The target is a bacterial polynucleotide kinase.

Target sequence: MEKTFAIDFDGVIHAYSRGWQASGDIYDKPIPGAREAMANLVSQGFQVAILTARLNPKFDDAPEQKKKIITWLAENEFAEGVHYHEVTNNKPSAIAYIDDRAVRFTNWDQTNEVLHDLVNKGGY

Starting nanobody, numbered sequentially like the target: QVQLQESGGGLVQAGGSLRLSCAASEHTSSIKSSGWFRQAPGKEREFVAAIIWETGVAYYADSVKGRFTISRDNAKRTQYLQMSSLKPEDTAVYYCAALGRSVLTILEERYDYWGQGTQVTVSS

All structures and binding outcomes here are predictions drawn from modelled interfaces, not measurements.

The first design makes the replacement I52Y in CDR2, where isoleucine grazes target A74. Binding is predicted to fall relative to the starting nanobody, which remains the incumbent. Tyrosine only brushes target K67 and T71, and although some contacts form elsewhere, binder L104 loses its backbone hydrogen bond with target E80. The larger ring may displace CDR3.

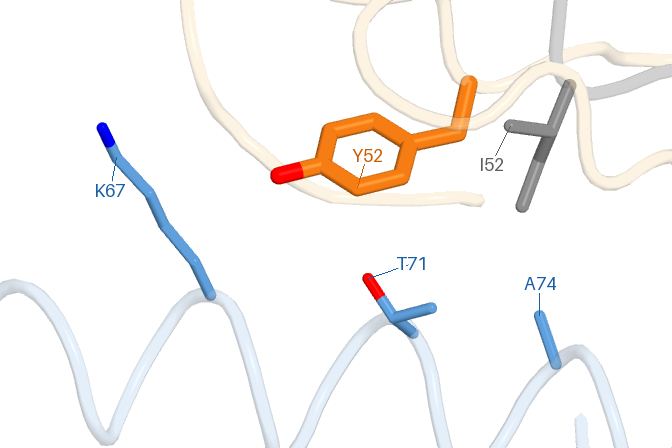
I52Y near target K67, T71 and A74, with the old side chain gray, the new one orange and target residues blue. These views use one predicted model apiece and draw its polar contacts as dashes; some don't hold up in repeat predictions, and the text doesn't count them.

Y59L+R110Y replaces a CDR2 tyrosine resting on target A79 and V82 and a CDR3 arginine salt-bridged to target E80. The modelled complex appears far less stable than the incumbent. No reliable binding arrangement emerges, and the loss of the ring cannot be separated from that of the charge.

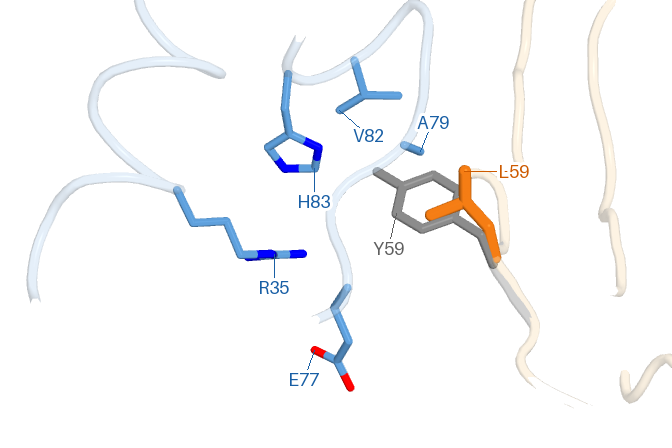
Y59L, overlaid on the earlier design's pose, with target R35, E77, A79, V82 and H83.

V57L lengthens a CDR2 side chain that lies against target E75. It is predicted to benefit binding, and this design becomes the incumbent. Leucine reaches target A74 as well as E75, and binder V103 gains contact with target E80. The extra carbon probably covers more of the helix surface.

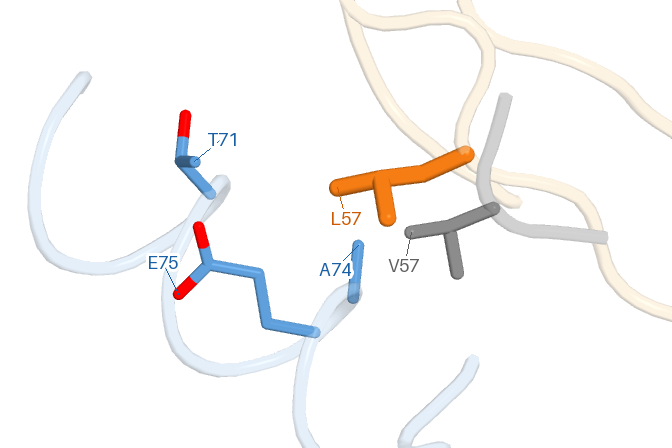
V57L beside target T71, A74 and E75.

S102V alters a CDR3 serine that only skims target I70. This binder is expected to bind more weakly than the incumbent. Valine makes no better contact, and neighbouring R101 loses a salt bridge to target E80, so the branched side chain may disturb the loop.

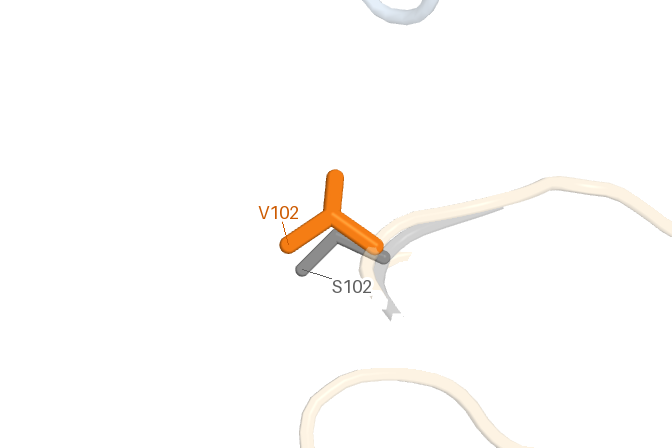
S102V, with no target residue near enough to be drawn.

Y59K puts a flexible, charged chain in place of the ring that meets target A79 and V82. This form is predicted to grip the target far less tightly. It cannot be placed with confidence, plausibly because lysine offers no broad face to those nonpolar residues.

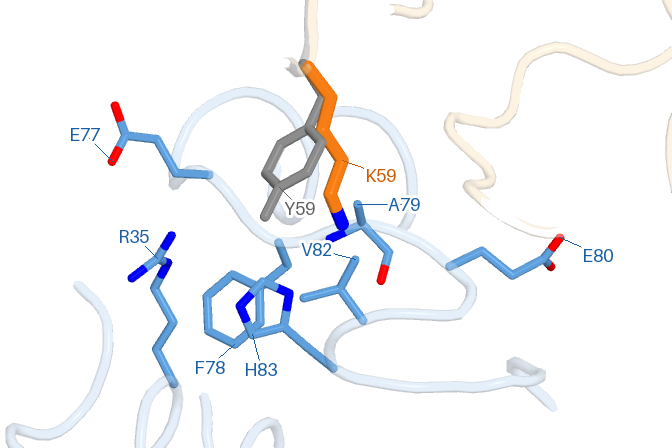
Y59K, overlaid on the earlier design's pose, with target R35, E77, F78, A79, E80, V82 and H83.

S102A+I106V changes the serine near target I70 and a CDR3 isoleucine that contacts target G81 and V82 and shares a backbone hydrogen bond with E80. The computed result is a gain in binding, and both replacements enter the incumbent. The smaller residues keep the same contacts, while binder R110 no longer lies against target E80. The contacts do not explain the gain.

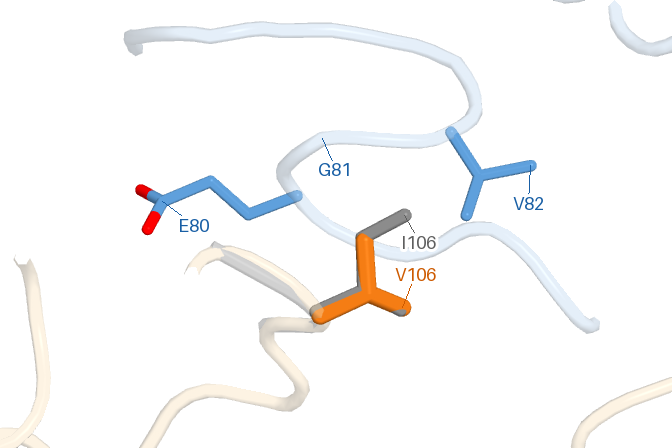
I106V beside target E80, G81 and V82.

R101Y+L104N replaces two CDR3 residues: an arginine salt-bridged to target E80, and a leucine that touches target A74 and bonds to E80 backbone to backbone. The modelled complex appears more stable, making this the incumbent. Tyrosine settles against target I70, and asparagine keeps the backbone bond but leaves A74. Binder Y59 gains target E77 and binder L107 gains E80, although binder K65 approaches the like charge of target R35. Covering the hydrophobic I70 may help, but neither replacement is tested alone.

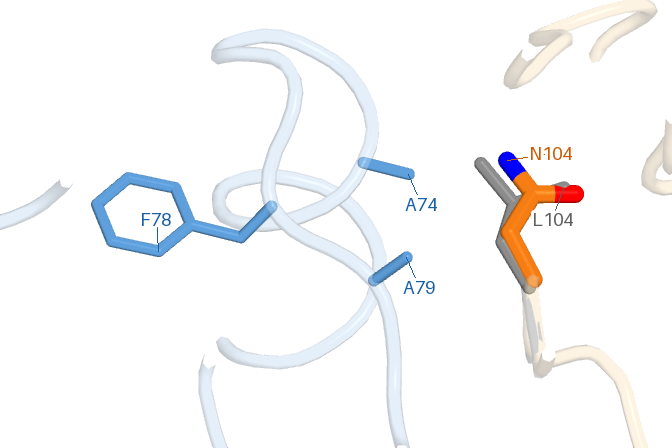
L104N beside target A74, F78 and A79.

Y101Q+T105N replaces the ring on target I70 and a CDR3 threonine that nestles against target E80, hydrogen-bonding to its side chain and backbone. The pair is predicted to be highly detrimental to binding. The model finds no dependable pose, and either lost interaction could be responsible.

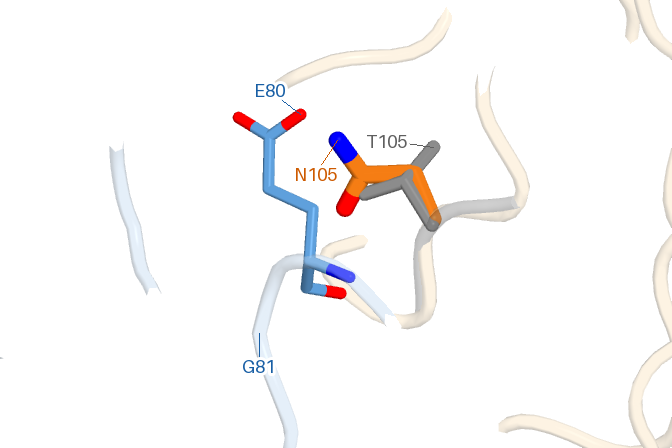
T105N beside target E80 and G81.

Y59L is next made alone, where tyrosine now spans target E77, A79, V82 and H83. This binder is expected to bind far more weakly than the incumbent. Leucine retains only A79, and two salt bridges disappear, from binder E54 to target K67 and from binder K65 to target E77. Hydrophobicity alone seems insufficient without the ring's reach.

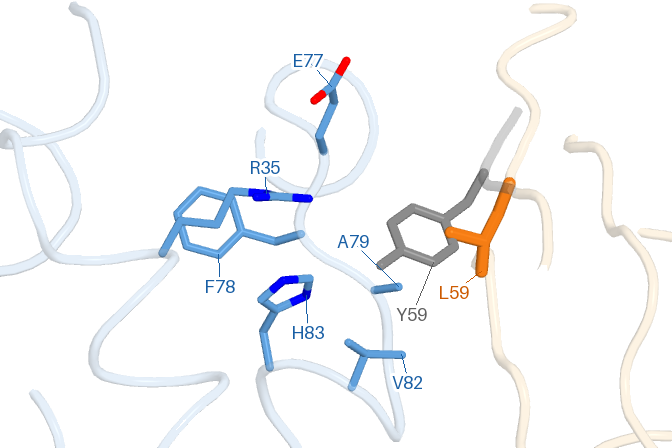
Y59L among target R35, E77, F78, A79, V82 and H83.

T105I changes only the threonine that hydrogen-bonds to target E80. The predicted grip is far looser, with no convincing placement on the target. Isoleucine preserves the branching but adds bulk and lacks the hydroxyl, suggesting that a small, precisely placed hydrogen-bond donor is needed.

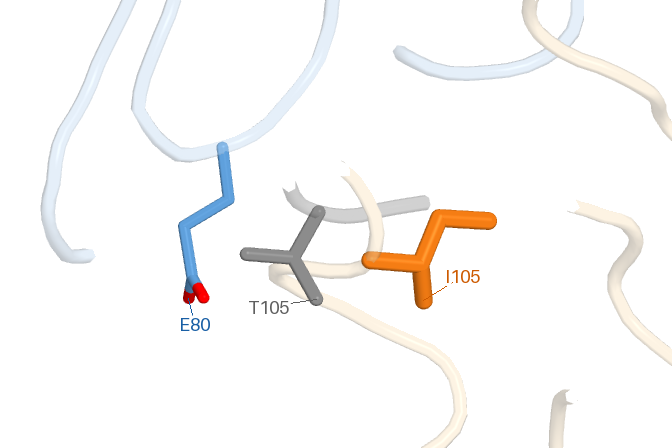
T105I, overlaid on the earlier design's pose, with target E80.

R110S shortens the arginine that lies along target E80 and pairs with its charge. The computed outcome is a loss of binding relative to the incumbent. Serine still hydrogen-bonds to E80, but binder V103 loses contact with that residue. A neutral hydroxyl seems only a partial substitute for the long, charged side chain.

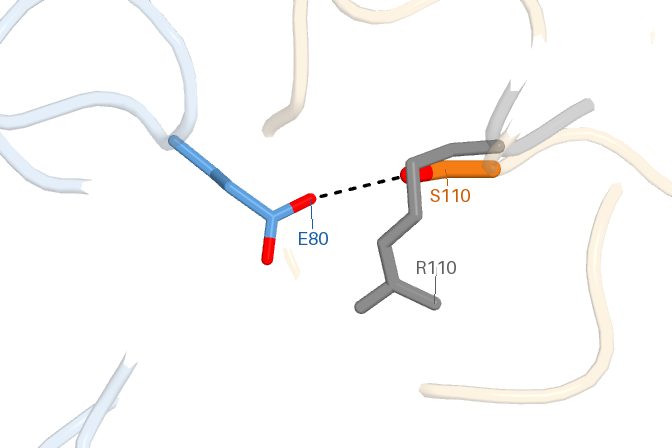
R110S beside target E80.

Y59G+V103A removes the ring spanning target E77, A79, V82 and H83 and trims a CDR3 valine touching target I70 and E80. The modelled complex appears far less stable. Its geometry is uncertain, perhaps because both loops surrender nonpolar surface at once.

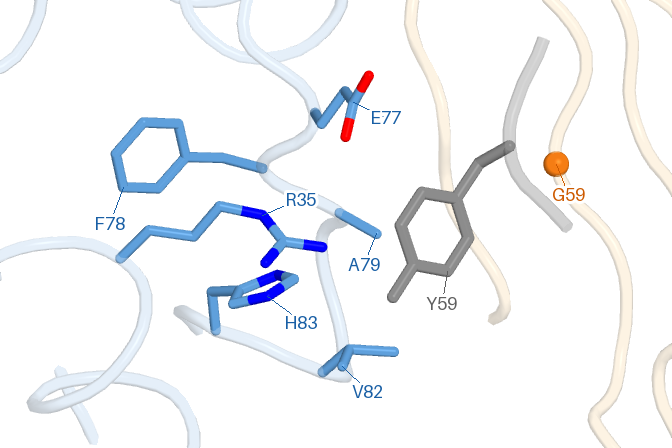
Y59G among target R35, E77, F78, A79, V82 and H83.

Y59R+R110E replaces the same tyrosine and reverses the charge facing target E80. The combination is predicted to harm binding greatly. No trustworthy pose results. Repulsion between the two glutamates is plausible, though losing the ring might suffice.

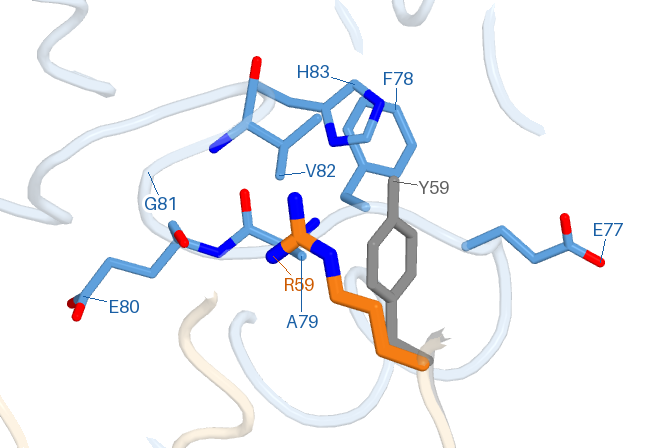
Y59R, overlaid on the earlier design's pose, with target E77, F78, A79, E80, G81, V82 and H83.

Y59W+L107A enlarges that ring and shortens a CDR3 leucine resting on target E80 and G81. This binder is expected to bind far more weakly. Tryptophan keeps all four of tyrosine's partners, whereas alanine makes no lasting contact, and binder K65 loses its salt bridge to target E77. The missing leucine is a likely cause, but tryptophan may contribute.

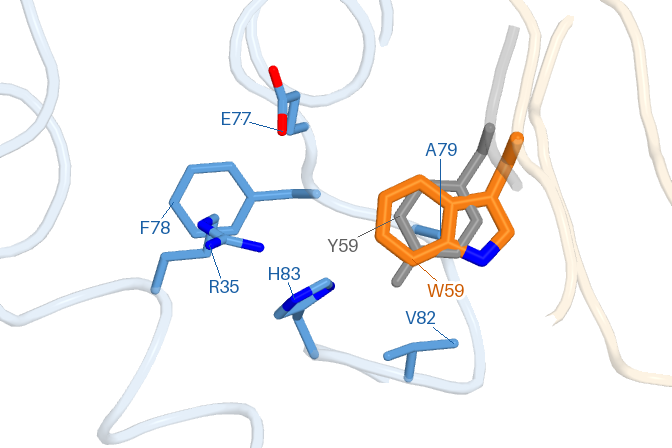
Y59W among target R35, E77, F78, A79, V82 and H83.

E54T+N104Y replaces the CDR2 glutamate paired with target K67 and the asparagine whose backbone bonds to target E80. The predicted grip is much less tight. The binder has no well-defined position, which could reflect the lost salt bridge, crowding by the new ring, or both.

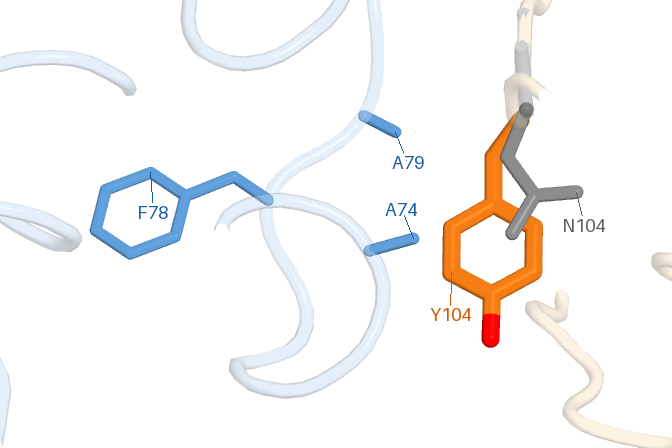
N104Y beside target A74, F78 and A79.

Y59H+N104T alters the tyrosine covering target E77, A79, V82 and H83, together with the asparagine bonded to target E80. Computed binding falls below that of the incumbent. Threonine preserves the backbone bond, but histidine reaches only A79, and binder K65 parts from target E77. The smaller ring probably covers too little of the patch.

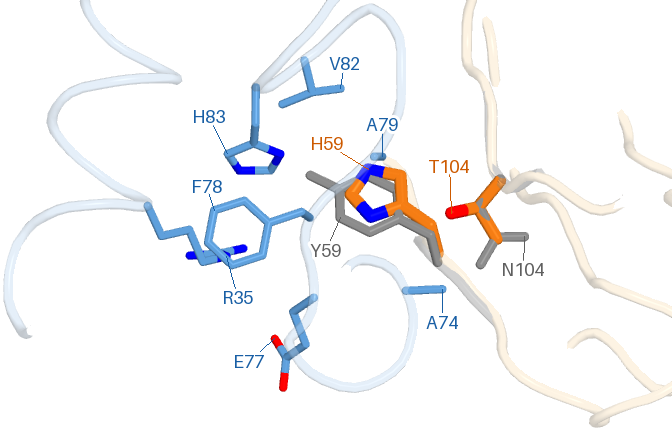
Y59H+N104T with target R35, A74, E77, F78, A79, V82 and H83.

N104R+R110K changes two partners of target E80, one bonded through the backbone and the other through charge. The modelled complex appears far less stable. Both links survive, and the new arginine touches target A74 and hydrogen-bonds to the backbone of A74 and F78. However, lysine does not lie along E80, and binder Y59 loses target E77 and H83. The added bonds may come at the expense of fit elsewhere.

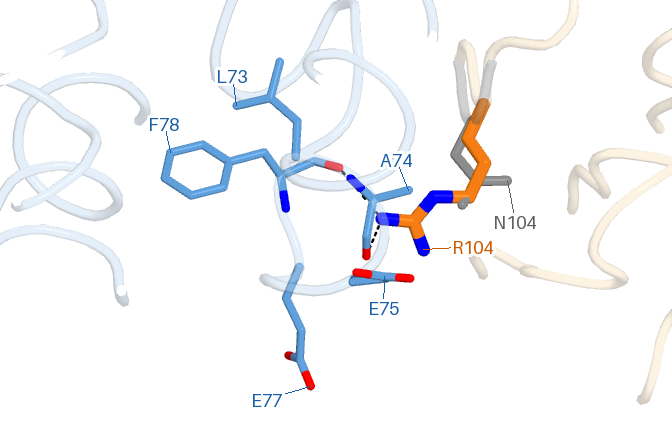
N104R beside target L73, A74, E75, E77 and F78.

The best design overall carries V57L+R101Y+S102A+L104N+I106V. It is predicted to bind far better than the starting nanobody, with a confidently modelled interface.

Its sequence is: QVQLQESGGGLVQAGGSLRLSCAASEHTSSIKSSGWFRQAPGKEREFVAAIIWETGLAYYADSVKGRFTISRDNAKRTQYLQMSSLKPEDTAVYYCAALGYAVNTVLEERYDYWGQGTQVTVSS

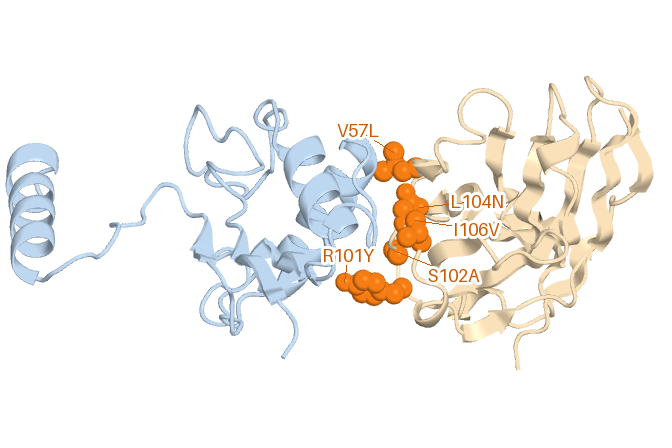
The final complex, with the target pale blue, the binder pale orange and side chains that differ from the start as orange spheres.

The predictions favor a binder whose CDR3 surrounds target E80. Binder positions 104 and 106 supply backbone hydrogen bonds, T105 a small hydroxyl-bearing side chain, and R110 a long positive one, while V103 and L107 add nonpolar contact. Tyrosine is favored at binder position 59, spanning target E77, A79, V82 and H83, and leucine at 57, against target A74 and E75. Binder Y101 on target I70, and the smaller A102, N104 and V106, are supported only as parts of paired replacements. Salt bridges from binder E54 to target K67 and from framework K65 to target E77 complete the interface.

In the binder, the predictions disfavor tyrosine at 52, valine at 102, isoleucine at 105 and serine at 110. Every design that replaces Y59 or R110 is predicted to bind more weakly, as are those placing tyrosine or arginine at 104, although most of these carry a second replacement that may share the cost.